A nanobody against a DUF6129 family protein from Aliagarivorans

The starting design was a 112-residue nanobody that lay against its target using framework residues as well as its CDR loops. The structures here are computed, and every statement about binding comes from a prediction of the interface, not from a measurement. Residues are numbered sequentially along each chain, not by an antibody scheme.

Target: MSMRNTPIESQLLEKLVLEISAKPEEAAIQQLRQHYPGLPMIVCSEDDMFEREPFQTHEGFDLHLMARSMGCARLTHQLESAAGVIIALHEEE

Starting nanobody: EVQLVESGGGLVQAGGSLRLSCVASGIPYRINNMAWYRQPPGNERDWVATITSRGTFYADSVKGRFTVSRDNAKNTLYLQMNSLEPEDTATYYCWDDLNFIWGQGTLVTVSS

Predicted structure:
Amino acid sequence: MSMRNTPIESQLLEKLVLEISAKPEEAAIQQLRQHYPGLPMIVCSEDDMFEREPFQTHEGFDLHLMARSMGCARLTHQLESAAGVIIALHEEE
Amino acid sequence: EVQLVESGGGLVQAGGSLRLSCVASGIPYRINNMAWYRQPPGNERDWVATITSRGTFYADSVKGRFTVSRDNAKNTLYLQMNSLEPEDTATYYCWDDLNFIWGQGTLVTVSS
Repeated sequence: MSMRNTPIESQLLEKLVLEISAKPEEAAIQQLRQHYPGLPMIVCSEDDMFEREPFQTHEGFDLHLMARSMGCARLTHQLESAAGVIIALHEEE
Repeated sequence: EVQLVESGGGLVQAGGSLRLSCVASGIPYRINNMAWYRQPPGNERDWVATITSRGTFYADSVKGRFTVSRDNAKNTLYLQMNSLEPEDTATYYCWDDLNFIWGQGTLVTVSS
């Protein structure tokens, strides 16, 4: 019944991580949205995630996964449950 | 409970303008990122524009023609669409990054 949300494929996530890593800046990541139709993306500061454990940590950013839930966003560490991604940028000078 | 209601869609001739509104209710105090997406008939939902506390961002296909803005006192997100083209025909959806929710959509039809 909620089979309309395709689980995030690991290959898609790997591609996304490589593209973000090449230029981990908000403007560049916002432009990446147009290359990932059907994949909700959130770009925020790592501070916006408080003490939440990321799914992955990379140079320049953390990656969190969001599960689809009724009325509220929920984080997941299960890729097969993920319906969107959060890219939390590190504060680097 | 967060709800998004889009409005302002309709039929317009190419070259025309429309302003879409998205009224949000129940938004938490940290709503800083909102976006517009659109779904052309028979296609995937495509990103159009995003507004954040740091600025606004646009898909290449709408740069210079569309402007996203918001009125925080009214909890309303706007999309000003100018120089409309037939390929802009789509159902337009408001998206709230914090709550991971969509609105119901408003249809924009651009005739040639």

Along a target helix, the binder's F57 rested on E26, A27 and Q30, its R54 formed a salt bridge with E26, and its W47 covered Q30, R33 and Q34. Target R33 was also held by the binder's Y37 and D97. Further along CDR3, F100 lay against target M66 and A73.

The first step, F57->P in CDR2, caused a large fall in predicted affinity. The variant could not be placed reliably on the target. Proline lacks the broad ring that had covered target E26, A27 and Q30, and it may also have strained the binder's backbone.

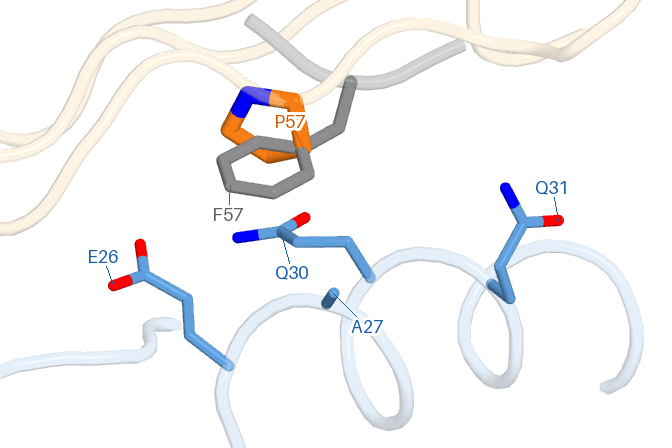
F57->P beside target E26, A27, Q30 and Q31, with the old side chain gray, the new one orange and target residues blue. Here and below, any dashes link polar atoms that lie close in one sampled model; some don't hold up in repeat predictions, and the text doesn't count them.

F57->L was strongly disfavored by the calculation. Again no dependable pose emerged. Leucine is hydrophobic but smaller and branched, so hydrophobicity alone seemed insufficient on this part of the target helix.

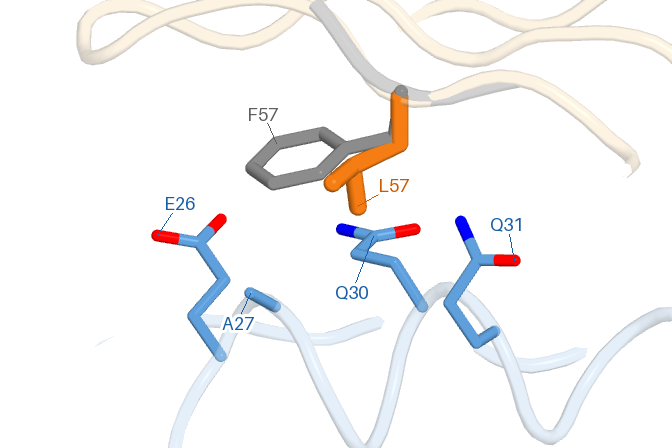
F57->L laid onto the earlier pose, with target E26, A27, Q30 and Q31.

In CDR3, D97->P was predicted to impair binding. The aspartate had formed a salt bridge with target R33 and leaned on I42. Proline has no charge to offer the arginine, which may be why the pose became uncertain.

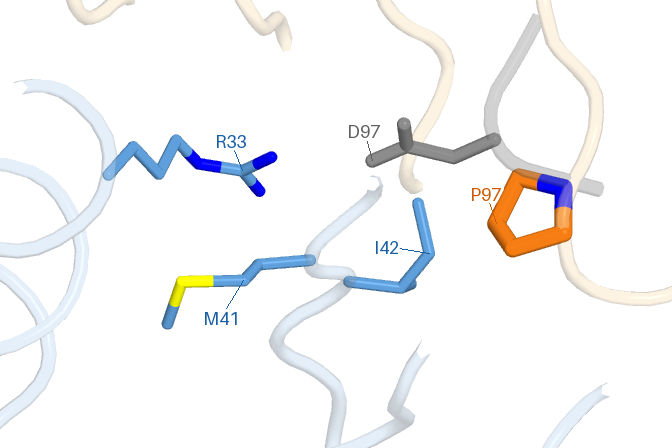
D97->P with target R33, M41 and I42.

With N99->V, also in CDR3, predicted affinity decreased. The asparagine had only grazed target C72 and A73, yet the variant had no well-defined position. Such light contacts do not explain the loss.

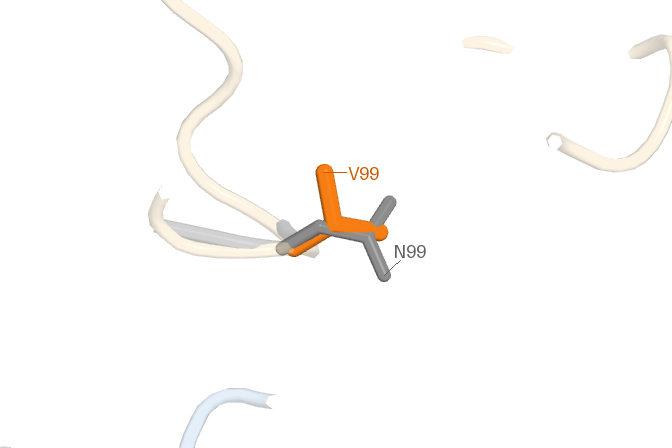
N99->V laid onto the earlier pose, with no target residue close enough to draw.

F100->M was expected to enhance affinity, and it became the current lead. Methionine lay against target M66 and A73, just as phenylalanine had. A flexible hydrophobic chain may have settled more easily there, but the unchanged partners give no clear reason for the gain.

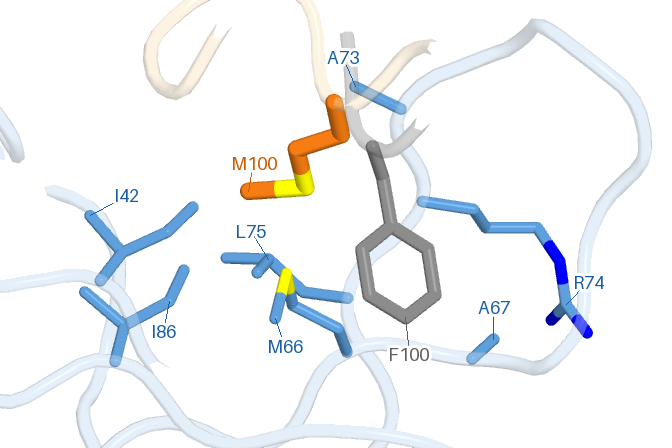
F100->M among target I42, M66, A67, A73, R74, L75 and I86.

On this M100 background, F57->G sharply lowered predicted affinity. Glycine removed the whole side chain that had covered target E26, A27 and Q30, and the complex was no longer modelled with confidence.

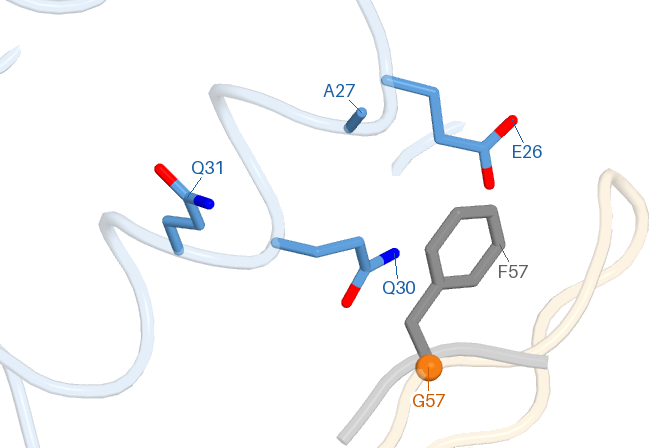
F57->G with target E26, A27, Q30 and Q31.

D97->N was expected to reduce affinity greatly, and it gave no trustworthy pose. Asparagine is nearly the same size as aspartate and can still hydrogen-bond, but it cannot form a salt bridge with target R33. This near match pointed to the negative charge as the important feature.

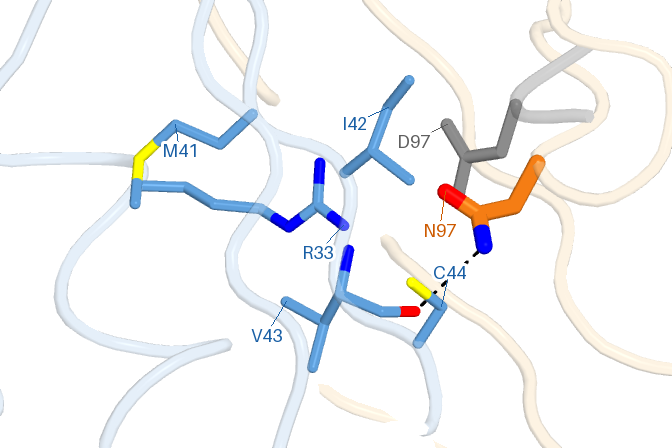
D97->N with target R33, M41, I42, V43 and C44.

For T56->A in CDR2, predicted affinity fell steeply. The threonine had made no consistent contact with the target, so the interface does not account for the unsettled pose. It may have helped shape the backbone next to the binder's F57.

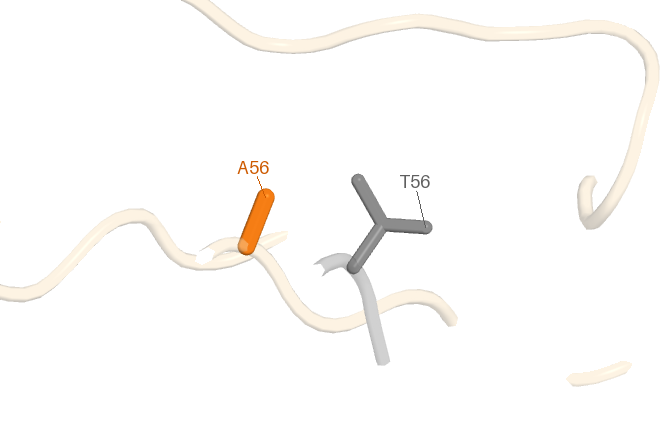
T56->A, with no target residue near enough to appear.

The pair Y58->W + D97->T was predicted to impair binding severely, and its placement was unreliable. The binder's Y58 had made a backbone hydrogen bond to target Q31, which a new side chain need not break. Threonine gave up the charge facing target R33, a plausible cause, although the two effects could not be separated.

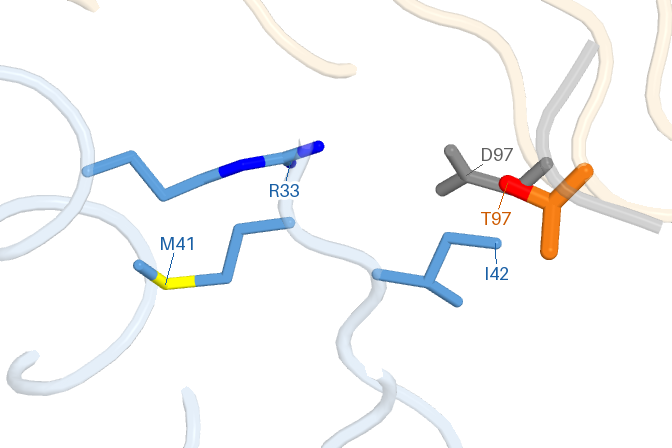
D97->T laid onto the earlier pose, with target R33, M41 and I42.

T50->E + T52->D, both in CDR2, brought a large decrease in predicted affinity. In the current lead, T50 sat against target Q30 and hydrogen-bonded to R33, while T52 just brushed E26 and Q30. The variant found no convincing pose. An aspartate near target E26 might be repelled, and glutamate might crowd the space beside R33, but neither was tested alone.

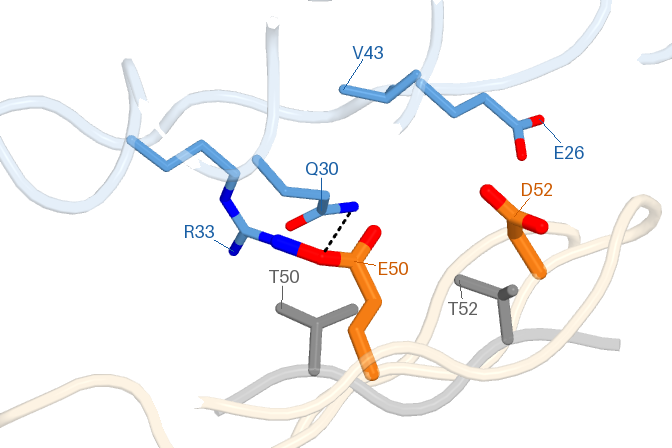
T50->E + T52->D with target E26, Q30, R33 and V43.

The calculation heavily disfavored T50->D + F57->Y, leaving the binding mode unresolved. Aspartate put a charge where threonine had met target Q30 and R33, and tyrosine added a hydroxyl to the ring lying on the helix. Either could have been responsible, so an acid near R33 was not enough to guarantee a gain.

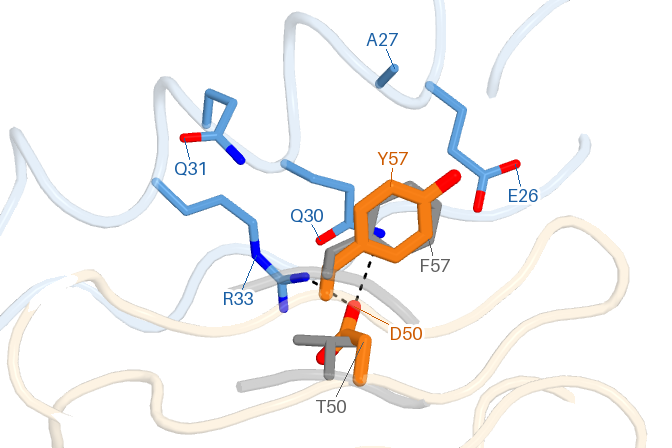
F57->Y + T50->D with target E26, A27, Q30, Q31 and R33.

With T52->N + D97->E, predicted affinity increased, and both substitutions passed into the current lead alongside M100. Where threonine had hardly reached target E26, asparagine now hydrogen-bonded to it, and the binder's R54 also came to lie against E26. Glutamate kept the salt bridge to target R33 and the contact with I42. A neutral donor suits a carboxylate and a longer acid still suits an arginine, but the gain belongs to the pair.

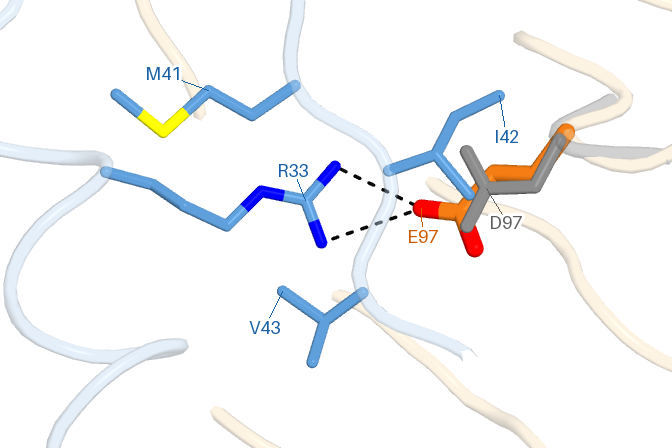
D97->E with target R33, M41, I42 and V43.

Y58->L left predicted affinity essentially unchanged and was not carried forward. Leucine made the same backbone hydrogen bond to target Q31. Unlike its neighbor at 57, this binder position apparently did not need a ring.

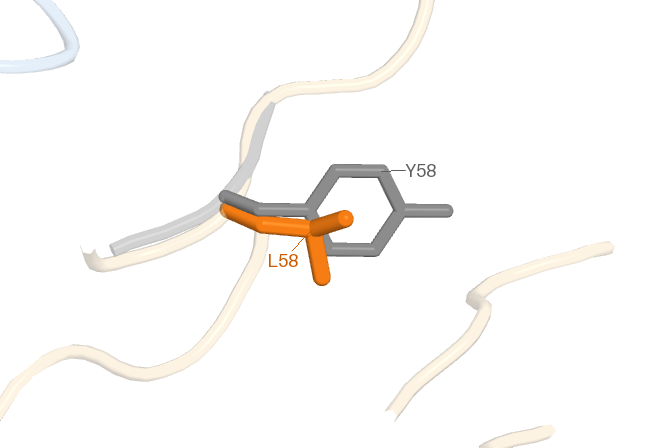
Y58->L, with no target residue within drawing range.

T50->L was disfavored by the calculation. Threonine had hydrogen-bonded to target R33, whereas leucine made only glancing contact with Q30 and R33. Trading a hydroxyl for hydrocarbon in this polar spot probably lost an interaction without adding useful packing.

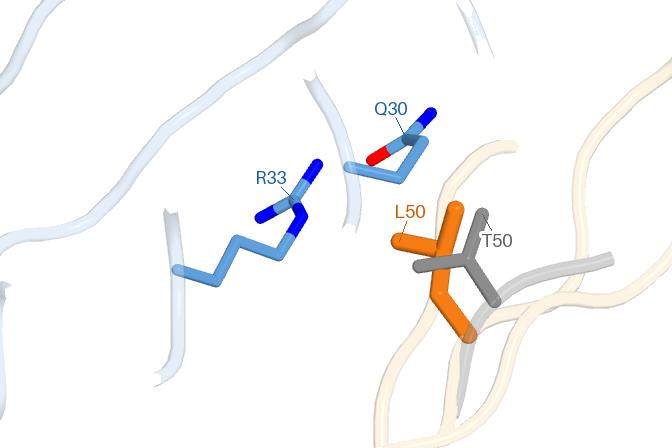
T50->L with target Q30 and R33.

M100->F, a return to the starting residue, was predicted to improve binding and entered the current lead. Methionine had been touching target M66 and R74, and the ring kept both while also reaching I42, L75 and I86. That broader, largely hydrophobic contact plausibly explains the gain. Since methionine had been preferred earlier, the better choice seemed to depend on the background, which now included the binder's N52 and E97.

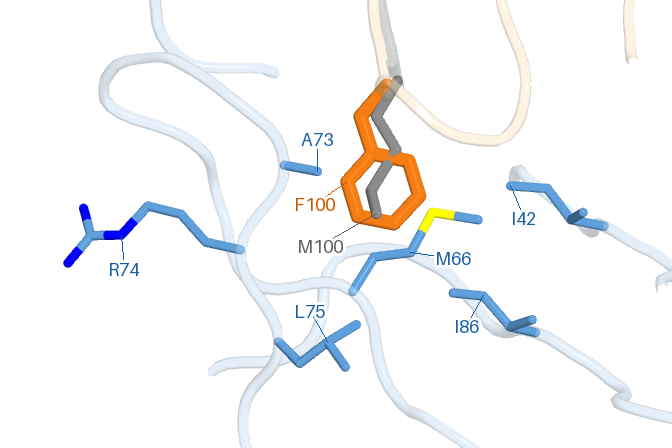
M100->F among target I42, M66, A73, R74, L75 and I86.

After E97->S, predicted affinity dropped a long way, and the nanobody had no secure placement. Serine is short and neutral, so it could not replace the salt bridge to target R33 and offered less surface to I42. The result echoed that of asparagine at this position.

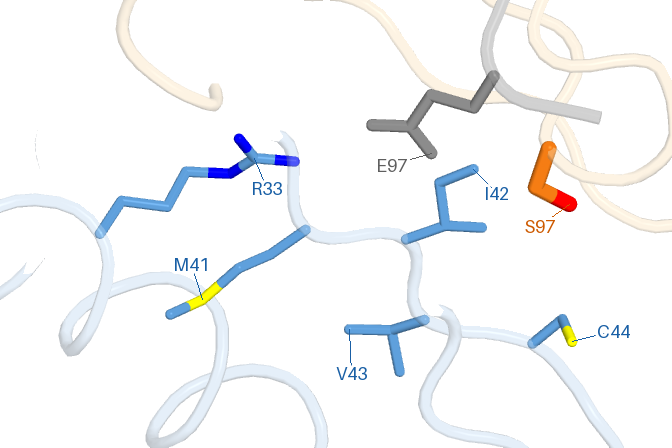
E97->S with target R33, M41, I42, V43 and C44.

N52->K was expected to reduce affinity substantially. Lysine might seem a natural partner for target E26, to which asparagine had hydrogen-bonded, but no credible pose was obtained. Perhaps it was too long, or sat too near the binder's R54, which already paired with that glutamate.

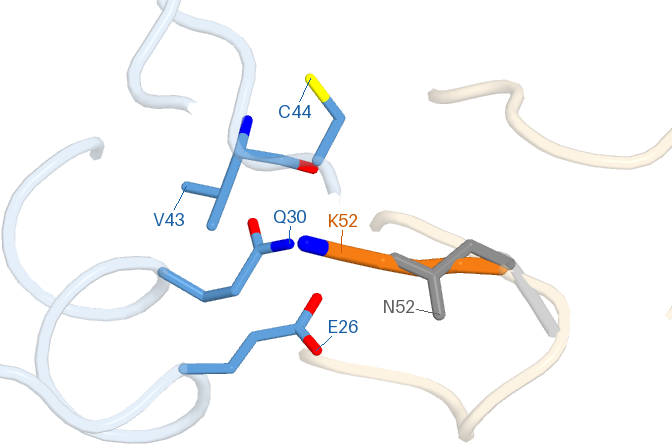
N52->K laid onto the earlier pose, with target E26, Q30, V43 and C44.

F57->L, now on the lead carrying N52 and E97, produced a large decrease in predicted affinity. This time a pose could be inspected, and leucine touched target Q30 but not E26 or A27. The binder's A59 gained contact with target Q34, but its T50 lost the hydrogen bond to R33, D60 lost one to Q34, and F100 drew away from L75. The ring therefore seemed to help seat the whole nanobody.

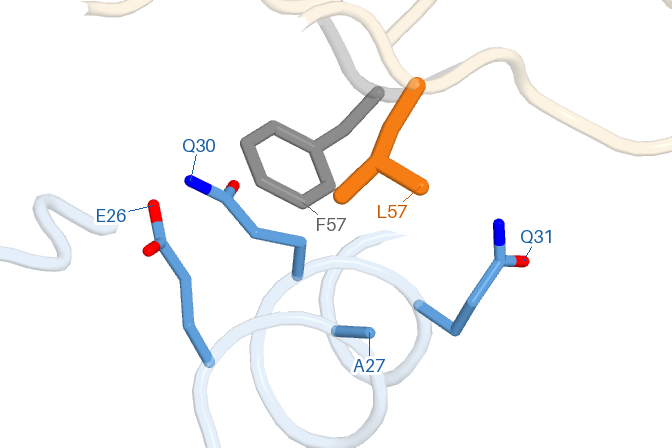
F57->L with target E26, A27, Q30 and Q31.

F57->I + E97->Q was predicted to impair binding markedly, with no stable placement found. Isoleucine removed the ring from the target helix, and glutamine removed the charge opposite target R33. Similar losses had each been costly alone, though their shares here are unknown.

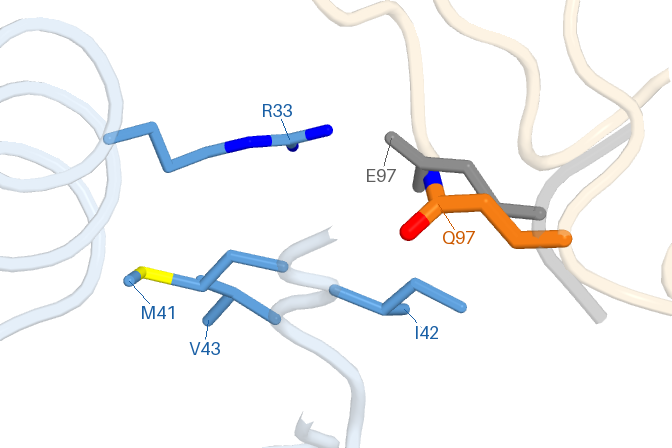
E97->Q laid onto the earlier pose, with target R33, M41, I42 and V43.

The best design overall was the lead obtained with M100->F. Because position 100 had come full circle, it differed from the start only by T52->N + D97->E. Its predicted affinity was far higher than the starting design's, although its interface was modelled with only moderate confidence.

Final nanobody: EVQLVESGGGLVQAGGSLRLSCVASGIPYRINNMAWYRQPPGNERDWVATINSRGTFYADSVKGRFTVSRDNAKNTLYLQMNSLEPEDTATYYCWDELNFIWGQGTLVTVSS

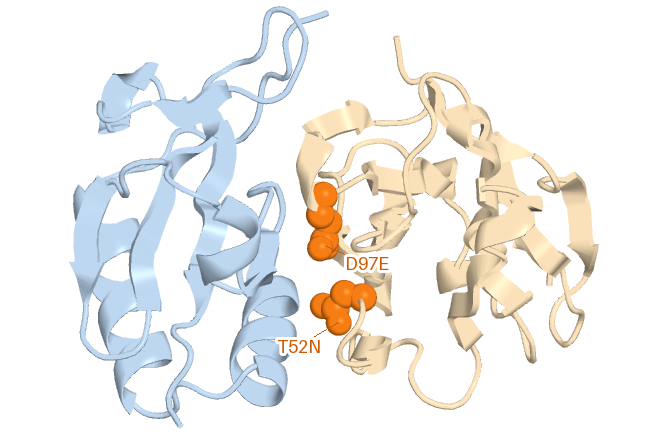
The final complex, with the target pale blue, the binder pale orange and the side chains that differ from the start as orange spheres.

Against this target, the predictions favor a binder with phenylalanine at 57, spread over the helix at target E26, A27 and Q30, and an acid at 97 paired with target R33. They favor a small hydroxyl at binder position 50, also serving R33, and asparagine at 52 toward target E26, the latter assessed only together with glutamate at 97. Binder position 100 needs a sizeable hydrophobic side chain near target M66, with phenylalanine preferred in the final background, while 58 contributes through its backbone and tolerated leucine.

The calculations argue against smaller or aliphatic residues at binder position 57, neutral ones at 97, and leucine at 50. Added charges at 50 or 52 also fared poorly, although the acids were tried only in pairs. Binder T56 and N99 are best retained, since replacing either lowered predicted affinity despite their having little or no contact with the target.